Biochemist: The target is the polyketide cyclase / dehydrase and lipid transport protein from Pseudohongiella nitratireducens, or possibly one domain of it.

Target sequence: MKKALITLSALSTLAFSTFTLAEPEYAAIALQIDVEGTASEVWSQVGEDYCSISDWLGVDCTISEGDGEIGTVRVLAGGRITEIMVAKTPLSYGYTQPAIPGEFHNLYHGFMEARPIDANNTQLRYTVMLDVSNHADQAAKDEDLARRRATFERALGNMKAMVEGE

Starting minibinder: DEERERRMEKRARMLVALARQFLRNADDDDGKPQLRVLIQKIERFLEEYPSDSDNVRELRRLLRELQ

A model of the two together, with the target as the first chain:
């Protein structure tokens, strides 16, 4: 006959960790340029080799994993940028930048495609989509997007020059 | 090998086009890291493929202008 009185008055001071989910804010940059050449000819010069980005974006590129199919990893800008191919067709690829522990990362995707216009003309398309909610204010978001747009507009111009320069 | 020569001449032509495009856009202050990458690519290519072709001669000329 022993009843230990266990007074478990746990003071339930739950600090509710209200997860204030930073609401993602997705922005898209969608660019295109018309290039003389068949879609296959254009793609062979600017997209078929996953590291061709080194030529038209002007950064170092190495393949750290894979053989050019889905799952192939390119490493850019001295290792600061990693891009994993997540989609591929004969005339396109899509990629993502993976999450890095301890850094902001919610979404970053790119997509590039050669689309035939007619027998001798191709439209190169480049789309980047990213979460911009990490910026302090709208001016910082706008400046980042403007800088990225200018970079990829220049890249498309370089691709056009590569193809049409013979 | 004849196939290698075709690939190397195609590469030379592409590098010429990139160098010319860079020179057209030379006022871009953000271009210095890209300039270094382009110069290094051209230098490595010329070491690997020391040809007397028109494209390779033009590439040597453009390299001097970039520097």
């Amino acid at each position: 006959m022993k009843k230990a009185l266990i007074t478990l008055s746990a003071l339930s001071t739950l600090a509710f960790s209200t997860f204030t989910l930073a609401e993602p804010e997705y922005a898209a940059i969608a660019l295109q340029i018309d290039v003389e050449g068949t879609a296959s000819e254009v793609w062979s010069q600017v997209g078929e080799d996953y590291c061709s980005i080194s030529d038209w974006l002007g950064v170092d590129c190495t393949i750290s994993e894979g053989d050019g199919e889905i799952g192939t990893v390119r490493v850019l800008a001295g290792g600061r940028i990693t891009e994993i191919m997540v989609a591929k067709t004969p005339l396109s690829y899509g990629y993502t930048q993976p999450a890095i522990p301890g850094e902001f990362h919610n979404l970053y995707h790119g997509f590039m495609e050669a689309r035939p216009i007619d027998a001798n003309n191709t439209q190169l398309r480049y789309t980047v989509m990213l979460d911009v909610s990490n910026h302090a204010d709208q001016a910082a978001k706008d400046e980042d997007l403007a800088r990225r747009r200018a970079t990829f507009e220049r890249a498309l111009g370089n691709m056009k020059a590569m193809v049409e320069g013979e | 090998d004849e196939e290698r020569e075709r690939r190397m001449e195609k590469r030379a032509r592409m590098l010429v086009a990139l160098a010319r495009q860079f020179l057209r856009n030379a006022d871009d202050d953000d271009g210095k890291p890209q300039l270094r990458v382009l110069i290094q690519k051209i230098e490595r290519f010329l070491e690997e493929y020391p040809s007397d072709s028109d494209n390779v001669r033009e590439l040597r000329r453009l390299l001097r202008e970039l520097q």

Structural biologist: Nothing here is measured; the structures and all effects on binding are a model's predictions.

Biochemist: What does L18F/V37A/K41D do to the binder?

Structural biologist: It is strongly disfavored by the calculation, and no reliable complex emerges. In the starting design, L18 on helix 1 rests against target D55, N158 and M162. On helix 2, V37 meets target G58 and V59, while K41 hydrogen-bonds to target S54 and forms a salt bridge with D55. Aspartate there could repel D55, but the three replacements cannot be judged separately.

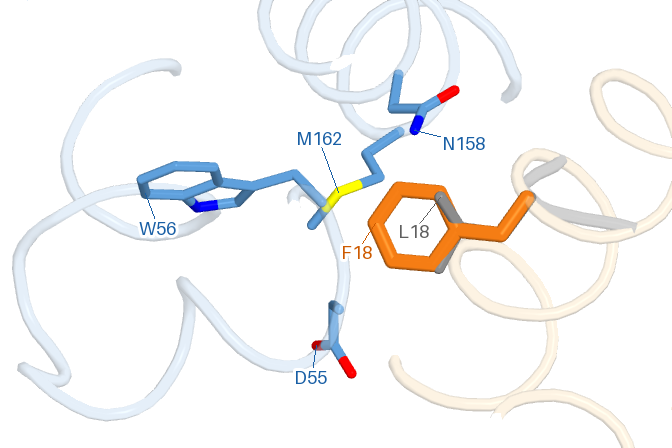
L18F overlaid on the earlier pose near target D55, W56, N158 and M162, with the old side chain gray, the new one orange and target residues blue. Here and below, any dashes link polar atoms that lie close in one sampled model; only those that persist from model to model count as bonds in the text.

Biochemist: And V37H by itself?

Structural biologist: A much poorer predicted binder, again without a dependable pose. Histidine is larger and more polar than valine and may sit badly against target G58 and V59 in this design. We keep the starting sequence.

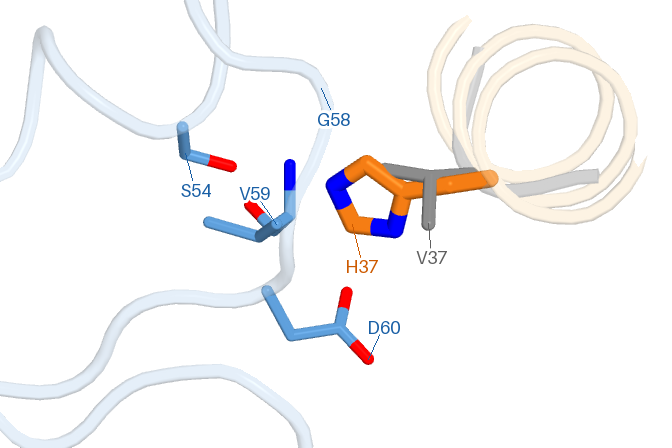
V37H overlaid on the earlier pose beside target S54, G58, V59 and D60.

Biochemist: How does M14Q fare?

Structural biologist: The calculation strongly favors it. On helix 1, methionine lies against target M162, whereas glutamine hydrogen-bonds to target Q45. It has similar reach but ends in an amide, so the gain plausibly comes from pairing with a polar neighbor. This becomes the working design.

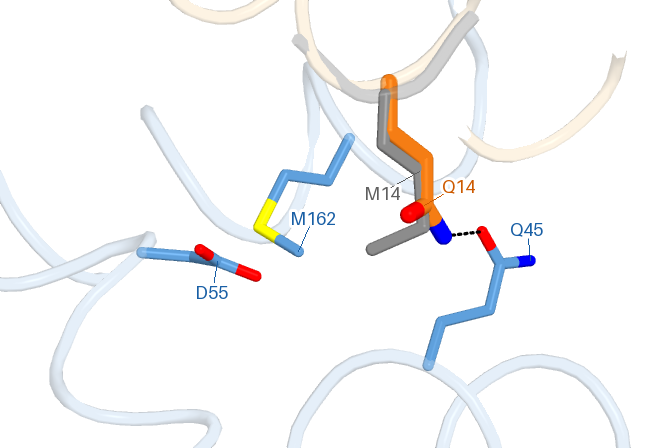
M14Q with target Q45, D55 and M162.

Biochemist: What about adding Q21F/L35V/V37F?

Structural biologist: That gives a much poorer predicted binder. On helix 1, F21 keeps glutamine's contacts with target N158 and A161 and adds G157. F37 retains target G58 but loses V59, and position 35 has no persistent contact either way. Binder Q34 gains a hydrogen bond to the target's L57 backbone, while binder A17 comes off target A161. The bulky rings may shift how the helices sit.

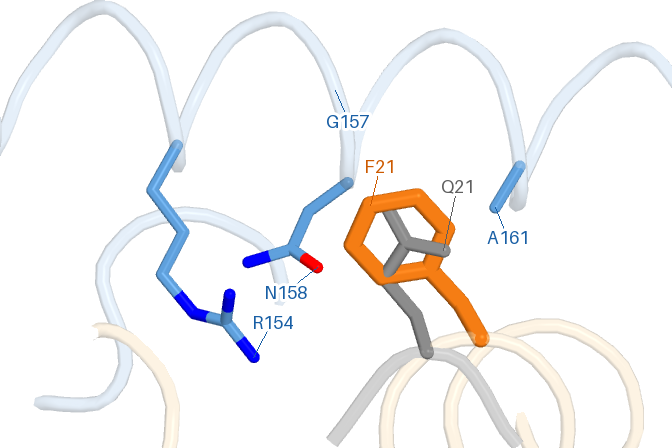
Q21F with target R154, G157, N158 and A161.

Biochemist: And K10Y/L18M/R20L?

Structural biologist: Heavily disfavored by the calculation, with no convincing placement of the binder. All three lie on helix 1, where K10 leans on target Q45 and R20 only grazes target E166. Methionine may fill L18's place less well than branched leucine, though this variant cannot establish that.

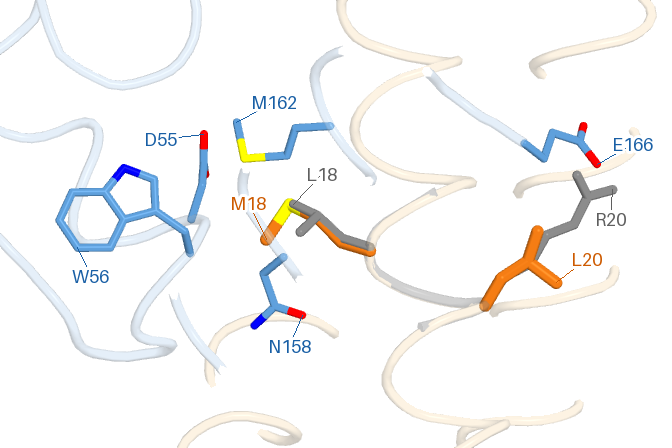
L18M and R20L overlaid on the earlier pose near target D55, W56, N158, M162 and E166.

Biochemist: What comes of K10Q/Q34N/V37F?

Structural biologist: It is a poorer predicted binder. Q10 and N34, both shorter than the residues they replace, scarcely reach their respective target partners, Q45 and G58. F37 leaves target G58 and lies across S54, V59 and D60, and binder L18 loses target N158. The ring's new contacts apparently fail to offset the loosening elsewhere.

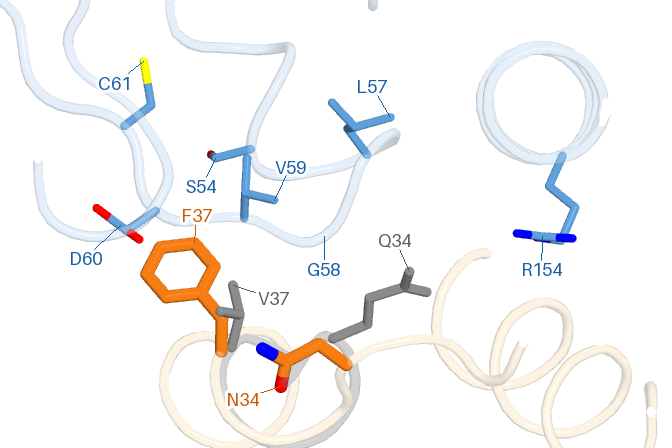
V37F and Q34N with target S54, L57, G58, V59, D60 and R154.

Biochemist: How does V37H do with Q14 in place?

Structural biologist: The calculation disfavors it. Histidine keeps valine's contacts with target G58 and V59, adds D60, and hydrogen-bonds to S54 and the backbone of S54 and V59. That looks attractive, so the contacts do not explain the result. Burying polar groups costs them their bonds to water, which may cancel the benefit.

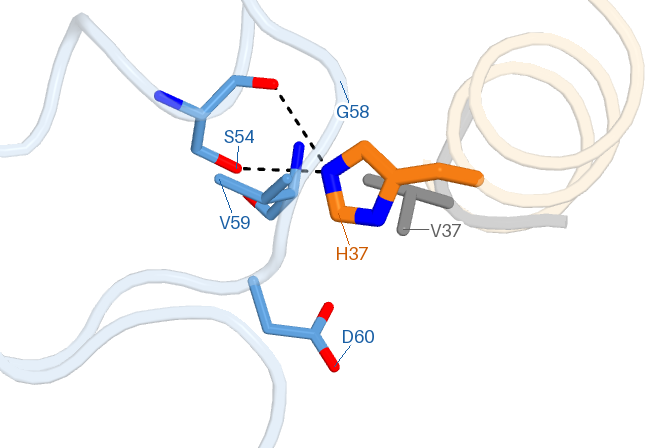
V37H with target S54, G58, V59 and D60.

Biochemist: And K10L/A17G/Q21K?

Structural biologist: This is a better predicted binder. Leucine keeps position 10 against target Q45. Alanine 17 sits against target A161 and G165, whereas glycine only brushes that area. K21 preserves the contacts with target N158 and A161, adds G157 and hydrogen-bonds to N158. Binder R13 also gains hydrogen bonds to the backbone of target V163 and E164, although binder V37 loses target V59.

Removing alanine's methyl group may let helix 1 settle differently, and lysine's long chain can lie along the surface while donating a hydrogen bond. No replacement can be credited individually. All three join Q14 in the working design.

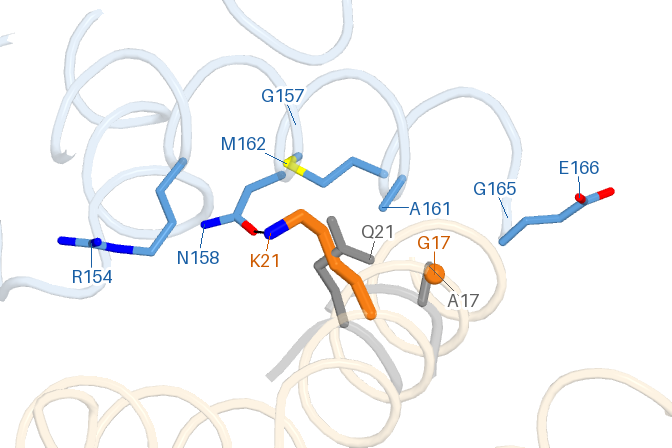
Q21K and A17G with target G157, N158, A161, G165 and E166.

Biochemist: What happens with Q14L/R20E/D28E?

Structural biologist: It is strongly disfavored by the calculation and yields no trustworthy pose. In the working design, Q14 bonds to target Q45 and also touches M162; leucine cannot make that bond. R20 bonds to the target's G165 backbone and rests on E166, where glutamate would bring like charges together. Either could matter. D28, in the binder's loop, has only a glancing contact with target R154 to lose.

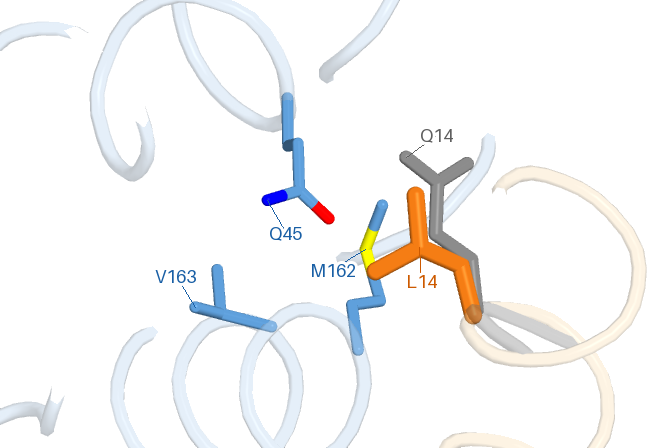
Q14L overlaid on the earlier pose near target Q45, M162 and V163.

Biochemist: And F22Q/Q34M/F45L?

Structural biologist: Predicted binding is about the same. Binder positions 22 and 45, on helices 1 and 2, make no lasting target contact before or after. Methionine at 34 meets target G58 as glutamine does, so the interface changes little. The working design stays.

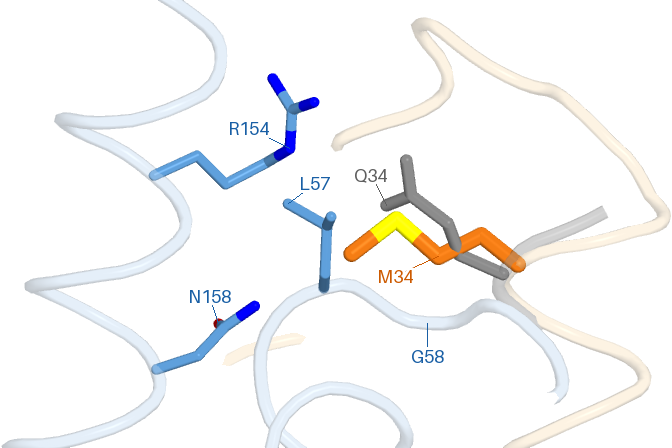
Q34M with target L57, G58, R154 and N158.

Biochemist: What does V37H do in this background?

Structural biologist: The calculation is essentially indifferent. Where valine touches just target G58, histidine also reaches S54 and V59, with hydrogen bonds to S54, D60 and the V59 backbone. Binder K41 gains packing against target D55, but binder Q34 loses target G58. The effect of histidine seems to depend on the surrounding design, and its extra bonds bring no net gain. Valine stays.

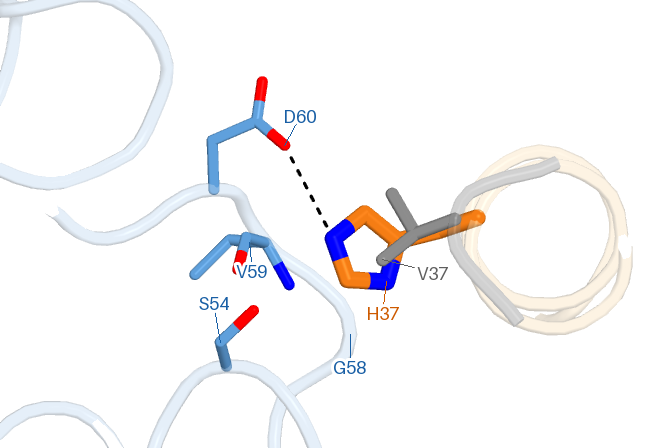
V37H beside target S54, G58, V59 and D60.

Biochemist: And Q34M alone?

Structural biologist: It is neither a better nor a poorer predicted binder. Methionine keeps target G58 and adds L57. This suggests that glutamine's amide is dispensable here and a similarly long side chain can substitute. We retain Q34.

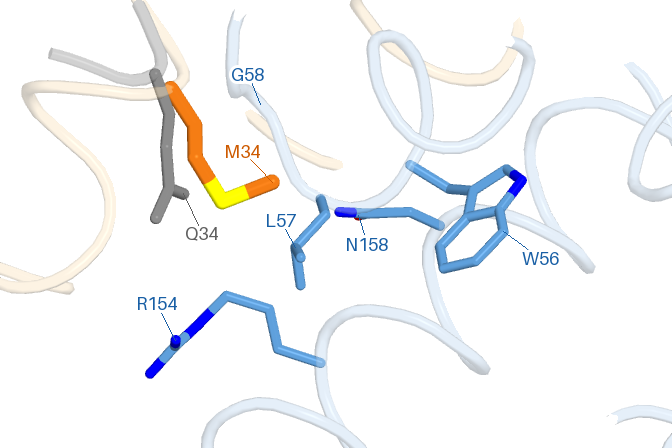
Q34M with target W56, L57, G58, R154 and N158.

Biochemist: How about R13K/V16I/V37H?

Structural biologist: A much poorer predicted binder. On helix 1, R13 bonds to the backbone of target V163 and E164 and lies against E164 and G165. Lysine loses those bonds and merely skims target M162 and G165. Position 16 hardly reaches target G165 with either residue, H37 touches target G58 and D60, and binder L10 loses target Q45.

Since V37H alone is neutral in this design, R13K is a likely suspect: lysine keeps the charge but lacks arginine's broad array of hydrogen-bond donors. V16I or the combination could also contribute.

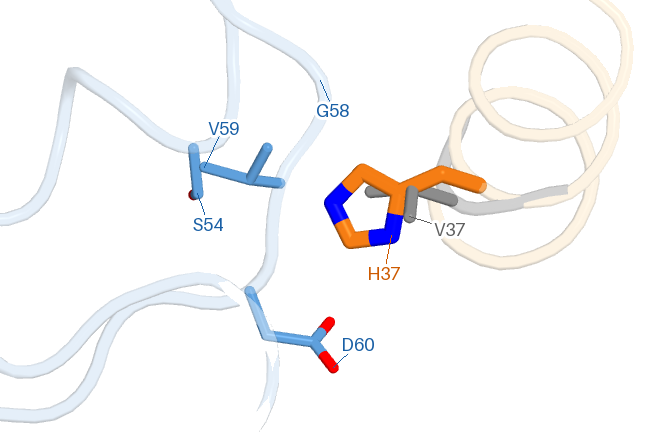
V37H near target S54, G58, V59 and D60.

Biochemist: What about R13G/L18K/R24S?

Structural biologist: The calculation strongly disfavors it and finds no credible pose. Glycine removes R13's side chain, and serine is probably too short to preserve the bond from R24, also on helix 1, to the target's E166 backbone. Lysine puts a charge where L18 nestles against target M162. Any of these could be costly.

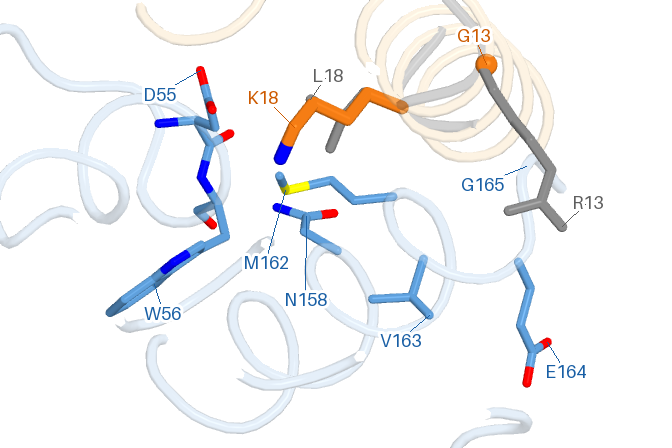
L18K and R13G overlaid on the earlier pose near target D55, N158, M162, V163, E164 and G165.

Biochemist: And D30N?

Structural biologist: Predicted binding hardly changes. This binder loop position only brushes target R154 as either aspartate or asparagine, so its charge seems to matter little. It is not carried forward.

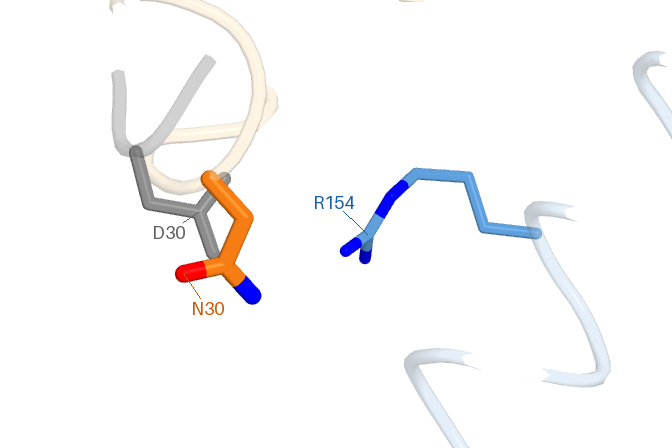
D30N with target R154.

Biochemist: What does L18V do?

Structural biologist: It makes a much poorer predicted binder. Leucine spans target D55, N158 and M162, while the shorter valine reaches only M162. As a lone replacement, it indicates that being hydrophobic is not enough here. A need for leucine's length and shape would also fit the variants containing F18, M18 or K18.

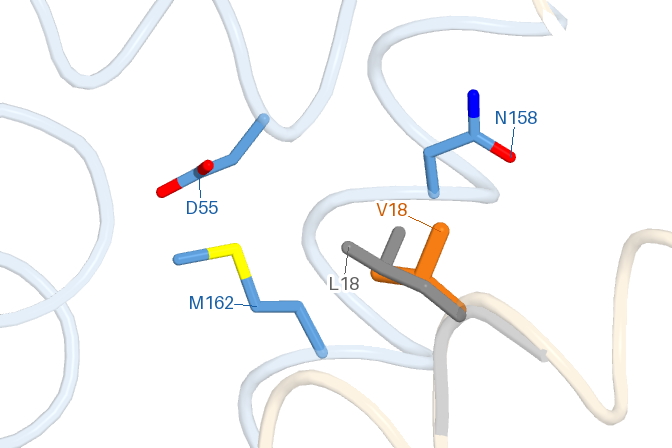
L18V with target D55, N158 and M162.

Biochemist: And S53T?

Structural biologist: The calculation has no real preference. This binder loop position makes no sustained target contact as serine or threonine, so the added methyl group probably has little to affect. Serine stays.

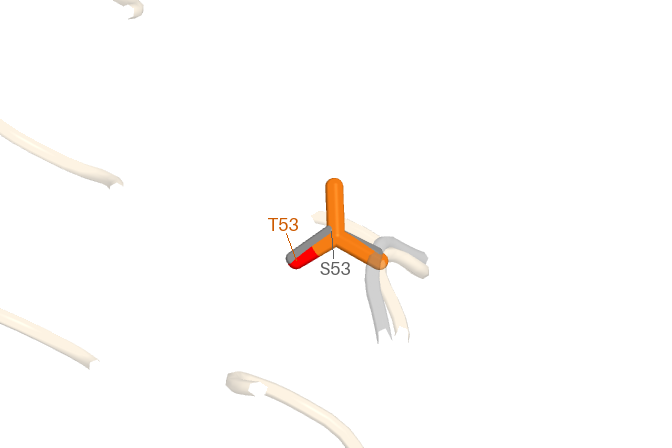
S53T, with no target residue close enough to be drawn.

Biochemist: Which design comes out best overall?

Structural biologist: The working design carrying K10L/M14Q/A17G/Q21K. It is a much better predicted binder than the start, with a confidently modelled interface.

Final sequence: DEERERRMELRARQLVGLARKFLRNADDDDGKPQLRVLIQKIERFLEEYPSDSDNVRELRRLLRELQ

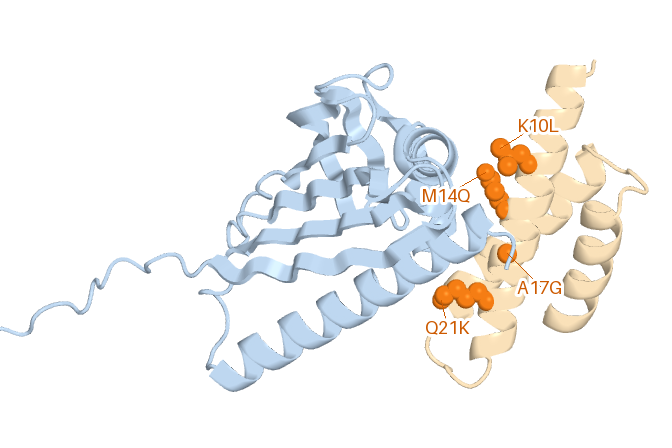
The whole final complex, with the target pale blue, the binder pale orange and side chains that differ from the start as orange spheres.

Biochemist: So what does this target want from a binder?

Structural biologist: The predictions favor a helix 1 that combines a well-fitted leucine at 18, against target D55, N158 and M162, with glutamine at 14 to bond to target Q45. Those positions have the clearest evidence. L10, G17 and K21 are favored as a set, with leucine on target Q45 and lysine bonding to target N158. Binder R13, R20 and R24 supply long hydrogen-bond donors to the target backbone from V163 to E166, while R11 and K41 offer positive charge to target D55. Their individual importance is inferred from contacts and combined replacements.

On helix 2, the predictions favor keeping compact valine at 37 beside target G58, and accept glutamine or methionine at 34. They argue against shortening L18 and, less directly, against phenylalanine at 37, trimming the arginines, or placing acidic residues opposite target D55 and E166. Histidine at 37 is neutral at best despite the hydrogen bonds it can make, so extra contacts alone do not make a better predicted binder.